Client: What is the target, and where does the antibody sit?

Consultant: It is an AbrB/MazE/SpoVT family DNA-binding domain-containing protein, or possibly one domain of it. The antibody Fv lies along a helix near the C-terminus and also reaches an earlier helix. All structures and all verdicts on whether a swap helps binding are computed, not measured.

Client: The target sequence is: MQVLQQKNLSGVVTIPKEHLERDGVLEDGEFPDEQNLVVDRVGRQQYLVRMVEGGDVPDLEEAEVVQRVAAKVALERDLSHSTERKE

The starting Fv is: VH: QVQLVQSGGGLVQPGGSLRVSCAASGFTISDYHMDWVRQAPGKGFEWVGRSRNKAKNYTTEYAASVRGRFTISRHTSEDLLYLELNTVKTEDTAVYFCARSADLGPDSPYGVFVIYIWGQGTMVTVSS VL: DIQMTQSPSSVSASVGDRVIITCRASQGIDFGVAWYQQKPGRAPRLLIYDRFFRLSGVPSRFSGRGSGTEFTLTINSLQPEDFATYYCQQGDNYLLTFGGGTKVEIK

Backbone model:
């Protein structure tokens, strides 16, 4: 849990060291020369942060969290369909 | 309603062979990945193996502990799944569950699997 | 193979208590952590999958959290029907491995 930090008129959050290391962003205590990210407001007080290459902004549908939710919906629809099938 | 109804099991001597069966009801088994998982008496679970669905050409994969000794097969027109236990050891004594699993991963060759439908289990006892 | 070390092995609790069950993985896991409930003589029941998605029909008092190597199942306000053994499972790399289980007993 973190407290939102202020920088001038913006907010700042810490991405934990463990996550950056696991994703290969932080290597031997250093970031790449240029690491871009995008911040999308995806709902009220809800923000999605994604590391991106070269300034290309991937579609929101390509975000892994969106794909995971879609998989959840598909699984539960499939279970409901199987339960109701009487062929 | 979807169910997995298991049969077979029983007593087998070390070095022997046994086949356990699992019947799918309420769904077409060829559309689904199917797993076997076992639970030794008073113990937790050990994954045994999987037969992938028709879209993945029913390829099979096994835990190292049973590879070369156990075989998963299907009778798809009858909606049946089999586990053939060969060259059994006393360590194979367990309740064997068949299961329907799903790959929830991103598009990848390995997949991210979860079991969401279990059979009731059948006991296999390996004893001299 | 990724080993899952589950703790505690048992817990005595009262109705209304908050119970936390932890699984630690021998390697980092990105997605495929699931939690199951098993009552004696019964097949397991899926509660949580993909770390924190609750299967439809599972009460909201069950929640999953975690990333990397540490994952938790929390039961907020334990109910009489929740006395059971709980298992974690990882499935990220087509292999399934299970934690050793946590027996939740009535105090």
């Amino acid at each position: 849990m973190q407290v939102l930090q202020q920088k001038n008129l913006s907010g700042v959050v810490t991405i934990p060291k463990e996550h950056l290391e696991r994703d290969g962003v932080l290597e031997d205590g250093e970031f790449p020369d240029e690491q871009n990210l995008v911040v999308d407001r995806v709902g009220r007080q809800q923000y999605l942060v994604r590391m991106v290459e070269g300034g290309d902004v991937p579609d929101l549908e390509e975000a892994e969290v969106v794909q995971r939710v879609a998989a959840k919906v598909a699984l539960e629809r499939d279970l409901s369909h199987s339960t109701e099938r009487k062929e | 309603q979807v169910q997995l109804v298991q049969s077979g099991g029983g007593l087998v001597q070390p070095g022997g062979s046994l086949r356990v069966s699992c019947a799918a009801s309420g769904f077409t088994i060829s559309d689904y990945h199917m797993d076997w998982v076992r639970q030794a008496p008073g113990k937790g679970f050990e994954w045994v193996g999987r037969s992938r669905n028709k879209a993945k050409n029913y390829t099979t994969e096994y835990a190292a502990s049973v590879r070369g000794r156990f075989t998963i097969s299907r009778h798809t027109s009858e909606d049946l799944l089999y586990l053939e236990l060969n060259t059994v050891k006393t360590e194979d004594t367990a309740v064997y569950f068949c299961a329907r699993s799903a790959d929830l991963g991103p598009d990848s060759p390995y997949g991210v699997f979860v079991i969401y439908i279990w059979g009731q289990g059948t006991m296999v006892t390996v004893s001299s | 193979d990724i080993q899952m070390t589950q703790s505690p092995s048992s817990v005595s609790a009262s109705v209304g208590d908050r119970v936390i069950i932890t699984c630690r993985a021998s390697q980092g896991i990105d997605f495929g952590v699931a939690w199951y409930q098993q009552k004696p003589g019964r097949a397991p029941r899926l509660l949580i999958y993909d770390r924190f998605f609750r299967l439809s029909g599972v009460p909201s008092r069950f929640s999953g959290r975690g990333s990397g190597t540490e994952f938790t199942l929390t039961i907020n306000s334990l109910q009489p029907e929740d006395f059971a053994t709980y298992y974690c499972q990882q499935g990220d790399n087509y292999l399934l491995t299970f934690g050793g289980g946590t027996k939740v007993e009535i105090k």

How are residues named?

Consultant: H: and L: mark the antibody's heavy and light chains, each numbered sequentially. Unprefixed residues are the target's.

Client: The first round is L:G28S+L:F53P. What happens?

Consultant: L:G28 in CDR-L1 makes a backbone hydrogen bond to R22, while L:F53 in CDR-L2 rests against R68, V69 and K72. The pair is predicted to weaken binding. No reliable pose emerges; losing the ring may matter, but the swaps cannot be separated.

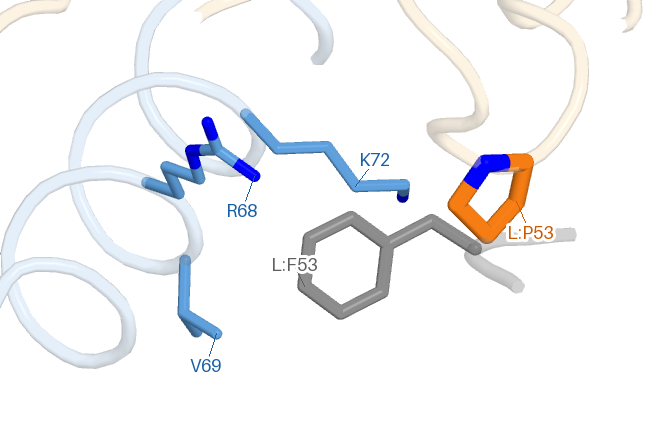
L:F53P beside R68, V69 and K72, with the old side chain gray, the new one orange and target residues blue. These views use one predicted model apiece and draw its polar contacts as dashes; the description keeps to bonds found in a majority of the models.

Client: What about H:G105D?

Consultant: This CDR-H3 glycine grazes R68. Aspartate comes out behind in the prediction. The pose is uncertain, but the loop may need glycine's flexibility more than a charge.

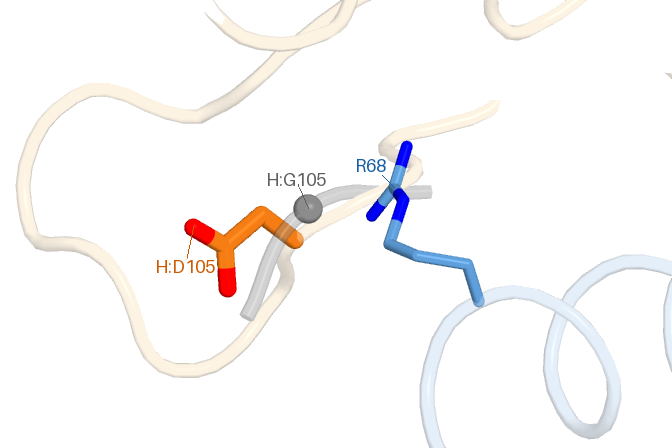
H:G105D near R68, with the variant laid onto the earlier design's pose.

Client: And H:G26Y+H:F27W?

Consultant: In CDR-H1, H:G26 brushes S82 and R85, and H:F27 has no lasting contact. Together the swaps are predicted to strengthen binding and become the running best. Both rings skim S82, the tyrosine also R85, while H:V2 leaves S82. Such light contacts do not clearly explain the gain.

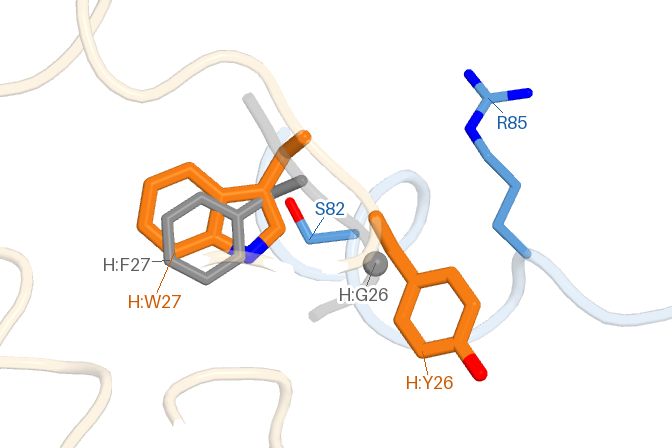
H:G26Y+H:F27W beside S82 and R85.

Client: What does L:I29E+L:L55R do?

Consultant: L:I29 just reaches R22, and L:L55 leans on E76. The design comes out far behind in the prediction, with no dependable pose. The charges look complementary, but either hydrophobic residue may be needed to support its loop.

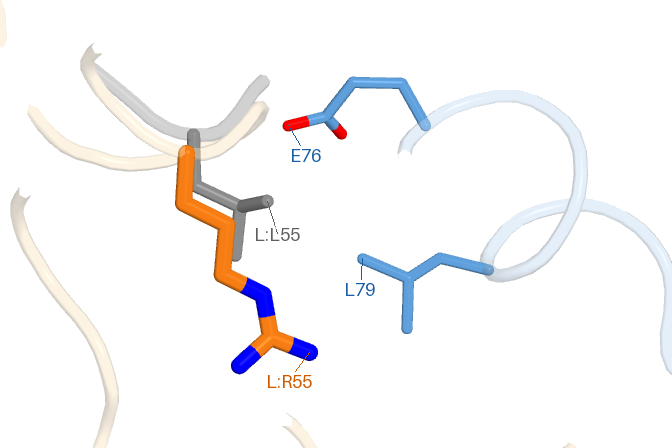
L:L55R beside E76 and L79.

Client: How about H:L104I+L:Y49H?

Consultant: The backbone of H:L104 in CDR-H3 hydrogen-bonds to R68. Framework residue L:Y49 lies against K72 and L75 and hydrogen-bonds to E76. The pair is predicted to weaken binding greatly. The pose is unresolved, though the shorter histidine might miss tyrosine's partners.

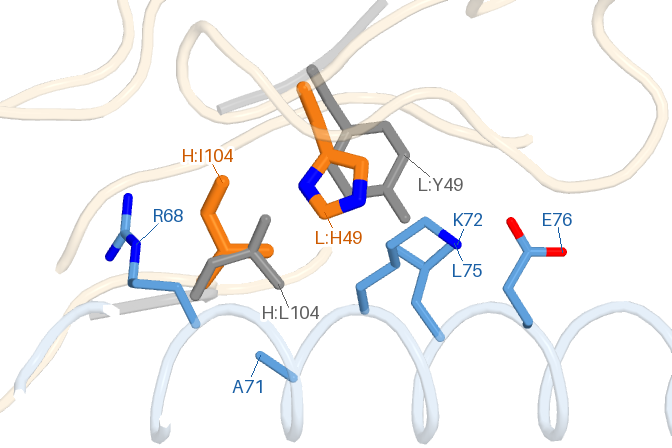
L:Y49H+H:L104I among R68, A71, K72, L75 and E76.

Client: What happens with L:G28Y?

Consultant: Glycine offers only its backbone bond to R22. Tyrosine comes out far ahead in the prediction and joins the running best. It lies across E18, H19 and R22 and hydrogen-bonds to H19, as L:S67 now does too. A polar-tipped ring probably turns this edge into a second anchor.

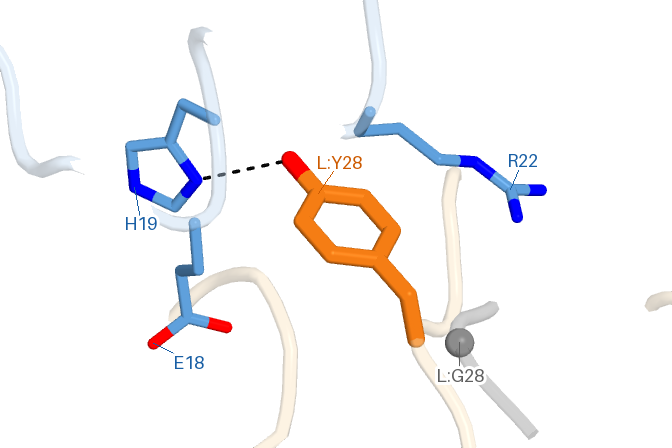
L:G28Y beside E18, H19 and R22.

Client: And L:Y28W?

Consultant: Tyrosine covers those three residues and bonds to H19. Tryptophan is predicted to weaken binding. It covers the same three but lacks that bond, which seems to outweigh added packing by L:D50 on R68 and L:L55 on L79.

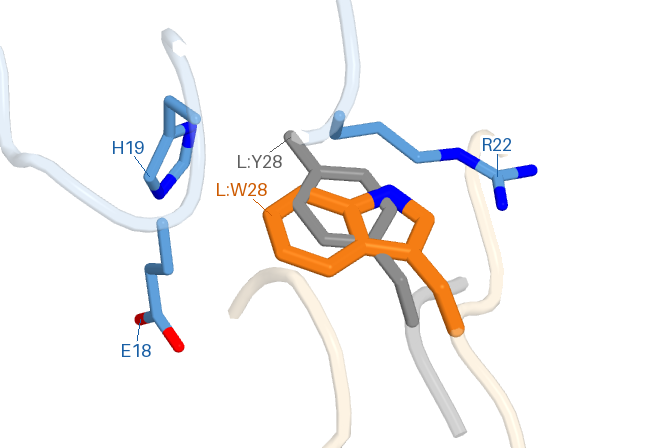
L:Y28W beside E18, H19 and R22.

Client: How does H:L104V fare?

Consultant: Leucine here has its backbone bond to R68 and touches L75. Valine comes out behind in the prediction. The bond goes and both residues are only grazed, although H:P106 gains contact with E64. Valine may be too short to seat the loop.

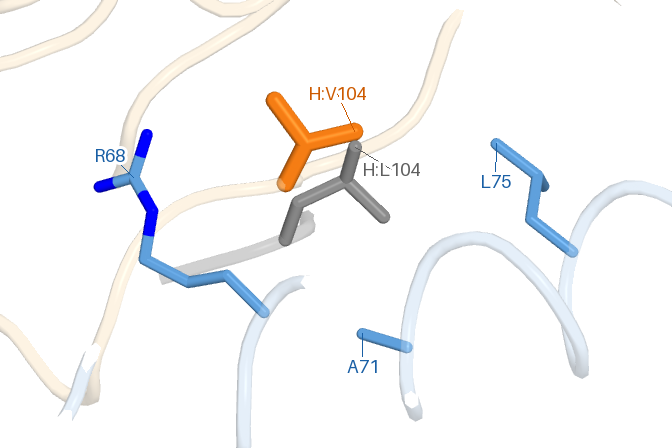
H:L104V near R68, A71 and L75.

Client: What of H:Y116I?

Consultant: This CDR-H3 tyrosine presses on L75 and L79. Isoleucine is predicted to strengthen binding, so it enters the running best. It only skims those leucines, but H:W27 gains packing on T83 and L:Y49 on E76. Less bulk perhaps lets other residues settle closer.

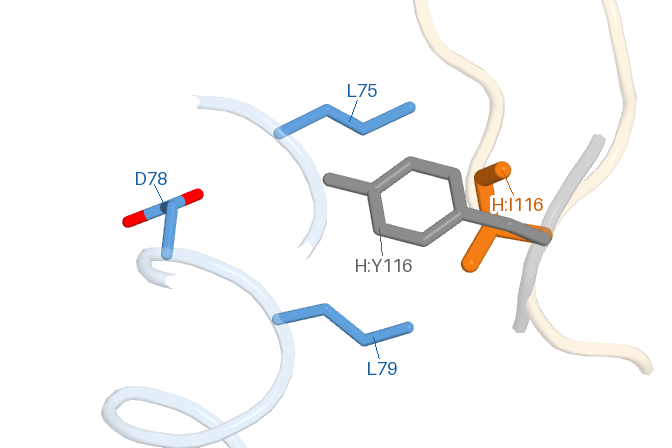
H:Y116I near L75, D78 and L79.

Client: And H:L104I alone?

Consultant: Leucine supplies the backbone bond to R68. Predicted binding is about unchanged, so leucine stays. Isoleucine, larger than valine, keeps the bond, though L:Y49 loses contact with K72. This points to L:Y49H as the earlier pair's problem, albeit in a different background.

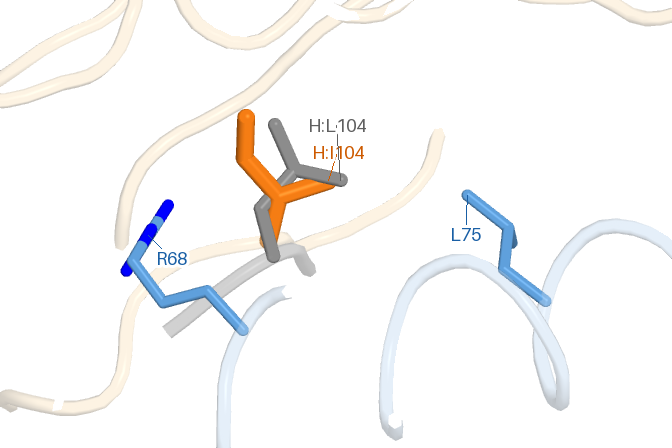
H:L104I beside R68 and L75.

Client: What does L:Y28G show?

Consultant: Tyrosine spans E18, H19 and R22, bonding to H19. Reverting comes out far behind in the prediction. Only the backbone bond to R22 replaces those contacts, supporting the side chain's importance.

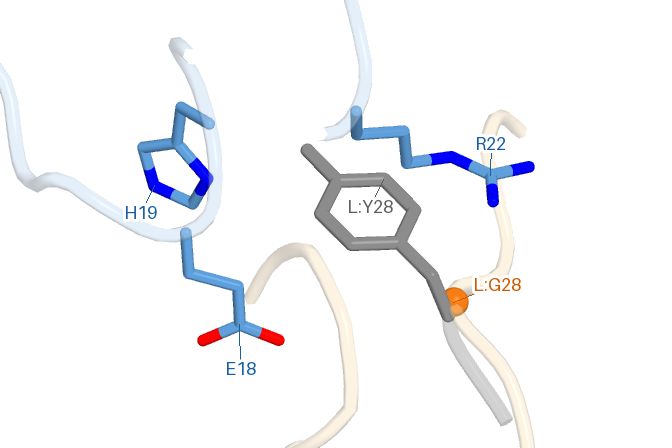
L:Y28G beside E18, H19 and R22.

Client: How about H:D107H?

Consultant: This CDR-H3 aspartate sits near E64, another negative charge. Histidine comes out level in the prediction and is not kept. It touches E64 and hydrogen-bonds to Q67, apparently to little benefit.

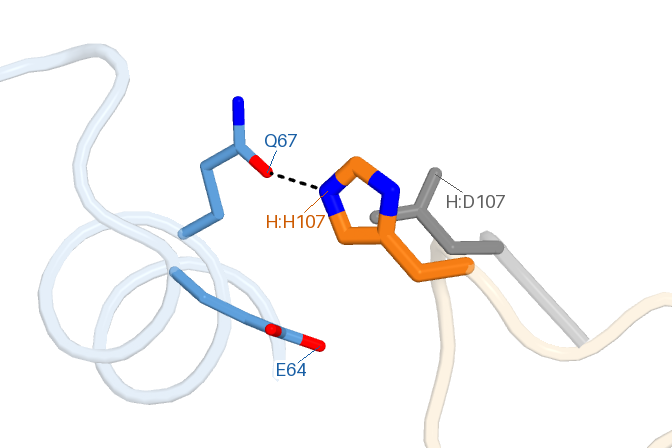
H:D107H beside E64 and Q67.

Client: And L:Y28R?

Consultant: Tyrosine again starts against E18, H19 and R22. Arginine is predicted to weaken binding sharply. No trustworthy pose results; repulsion from R22 and loss of the ring are plausible causes.

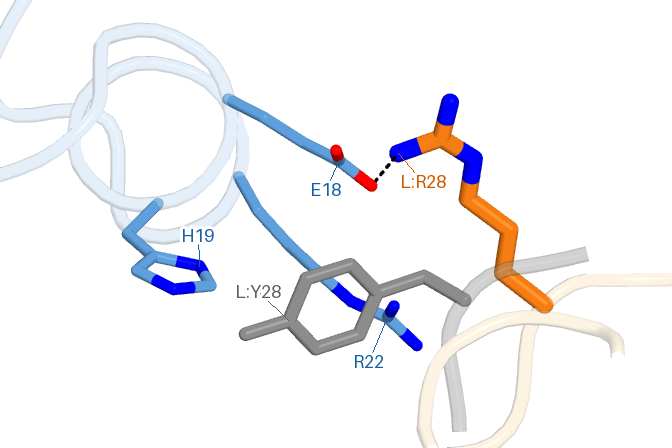
L:Y28R near E18, H19 and R22.

Client: What happens with H:D107G?

Consultant: The aspartate is still close to E64. Glycine leaves predicted binding much the same and is not adopted. It makes no lasting contact, so, as with histidine, removing the like charge seems to matter little.

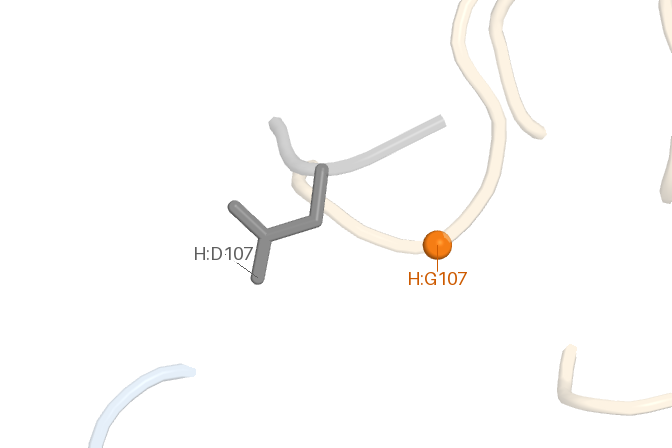
H:D107G, with the old binder laid onto the new pose and no target residue close enough to draw.

Client: What about H:Y26N+L:R51Y?

Consultant: H:Y26 now rests on R85, and L:R51 in CDR-L2 sits near the like-charged R68. The pair comes out behind in the prediction. Asparagine still meets R85, the new tyrosine grazes R68, and L:Y49 loses packing on E76, hinting at a disturbed light-chain fit.

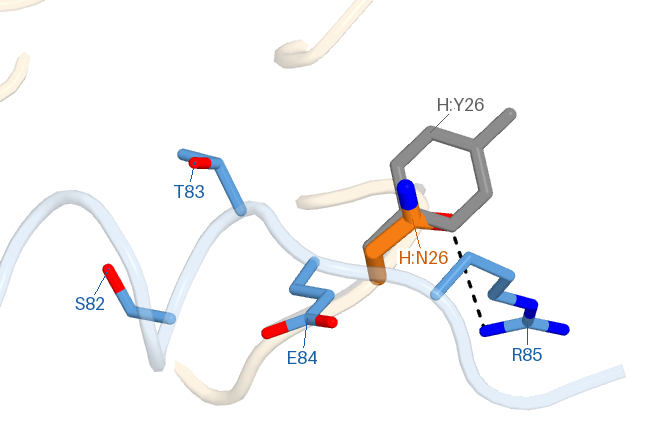
H:Y26N beside S82, T83, E84 and R85.

Client: And H:Y26W+L:F31D?

Consultant: H:Y26 contacts R85, and L:F31 in CDR-L1 lies against R68. These swaps are predicted to weaken binding. Both contacts persist, tryptophan bonds to the T83 backbone, and aspartate forms a salt bridge with R68, so the contacts leave the loss unexplained.

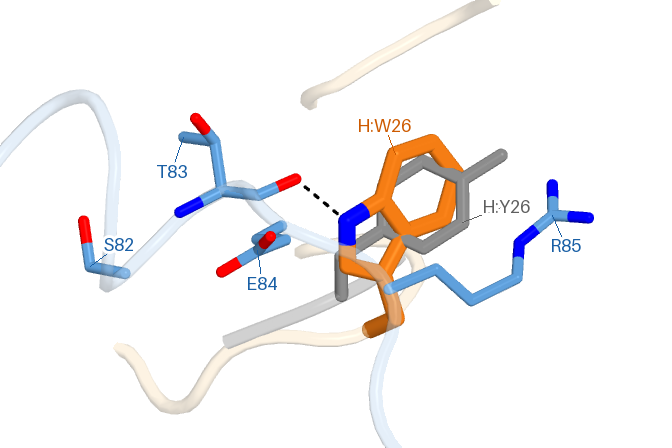
H:Y26W beside S82, T83, E84 and R85.

Client: How does H:Y32T+L:R54H fare?

Consultant: H:Y32 in CDR-H1 touches and hydrogen-bonds to D78, while L:R54 in CDR-L2 brushes K72 and E76. The design comes out behind in the prediction. Histidine keeps those faint contacts, but threonine loses D78. Despite gains elsewhere, heavy-chain packing on T83 and R85 also goes, suggesting, without isolating it, that the tyrosine steadies this end.

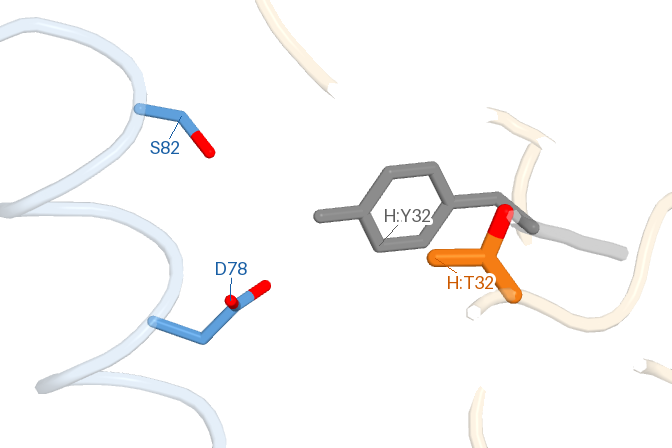
H:Y32T near D78 and S82.

Client: What about H:Y26N+H:I116L?

Consultant: H:Y26 rests on R85, and H:I116 skims L75 and L79. The pair comes out about even in the prediction and is not kept. Asparagine only brushes S82 and R85, while leucine settles against L75. Both may be tolerated, or their effects may cancel.

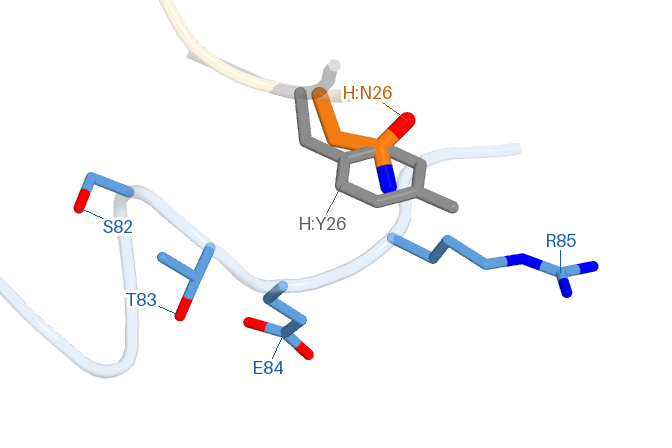
H:Y26N near S82, T83, E84 and R85.

Client: Which design is best overall?

Consultant: The one carrying H:G26Y+H:F27W+H:Y116I+L:G28Y, which comes out far ahead of the start in the prediction, with a confidently modelled interface.

Its sequence is: VH: QVQLVQSGGGLVQPGGSLRVSCAASYWTISDYHMDWVRQAPGKGFEWVGRSRNKAKNYTTEYAASVRGRFTISRHTSEDLLYLELNTVKTEDTAVYFCARSADLGPDSPYGVFVIIIWGQGTMVTVSS VL: DIQMTQSPSSVSASVGDRVIITCRASQYIDFGVAWYQQKPGRAPRLLIYDRFFRLSGVPSRFSGRGSGTEFTLTINSLQPEDFATYYCQQGDNYLLTFGGGTKVEIK

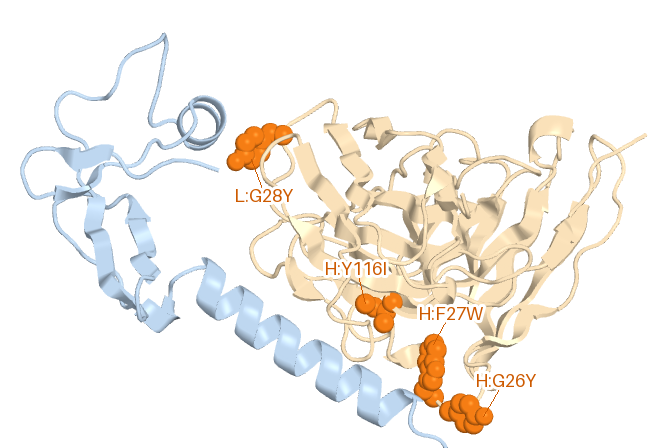
The whole final complex, with the target pale blue, the binder pale orange and side chains that differ from the start as orange spheres.

Client: So what does this target want from a binder?

Consultant: The predictions most clearly favor tyrosine at L:28, covering E18, H19 and R22 and bonding to H19. Along the later helix, the favored design keeps aromatics at L:31, L:49 and L:53 against the stretch from R68 to E76, and H:Y32 at D78, though these were only changed in pairs. It also retains salt bridges from L:D30 to R22, L:D50 to R68 and H:R100 to D78.

The predictions further favor glycine at H:105, leucine or isoleucine at H:104, an aliphatic residue at H:116 near L75 and L79, and the H:Y26 and H:W27 pair by S82, T83 and R85. H:107 appears tolerant. They argue against glycine, arginine or tryptophan at L:28, valine at H:104, and adding a charge merely because an opposite one lies nearby.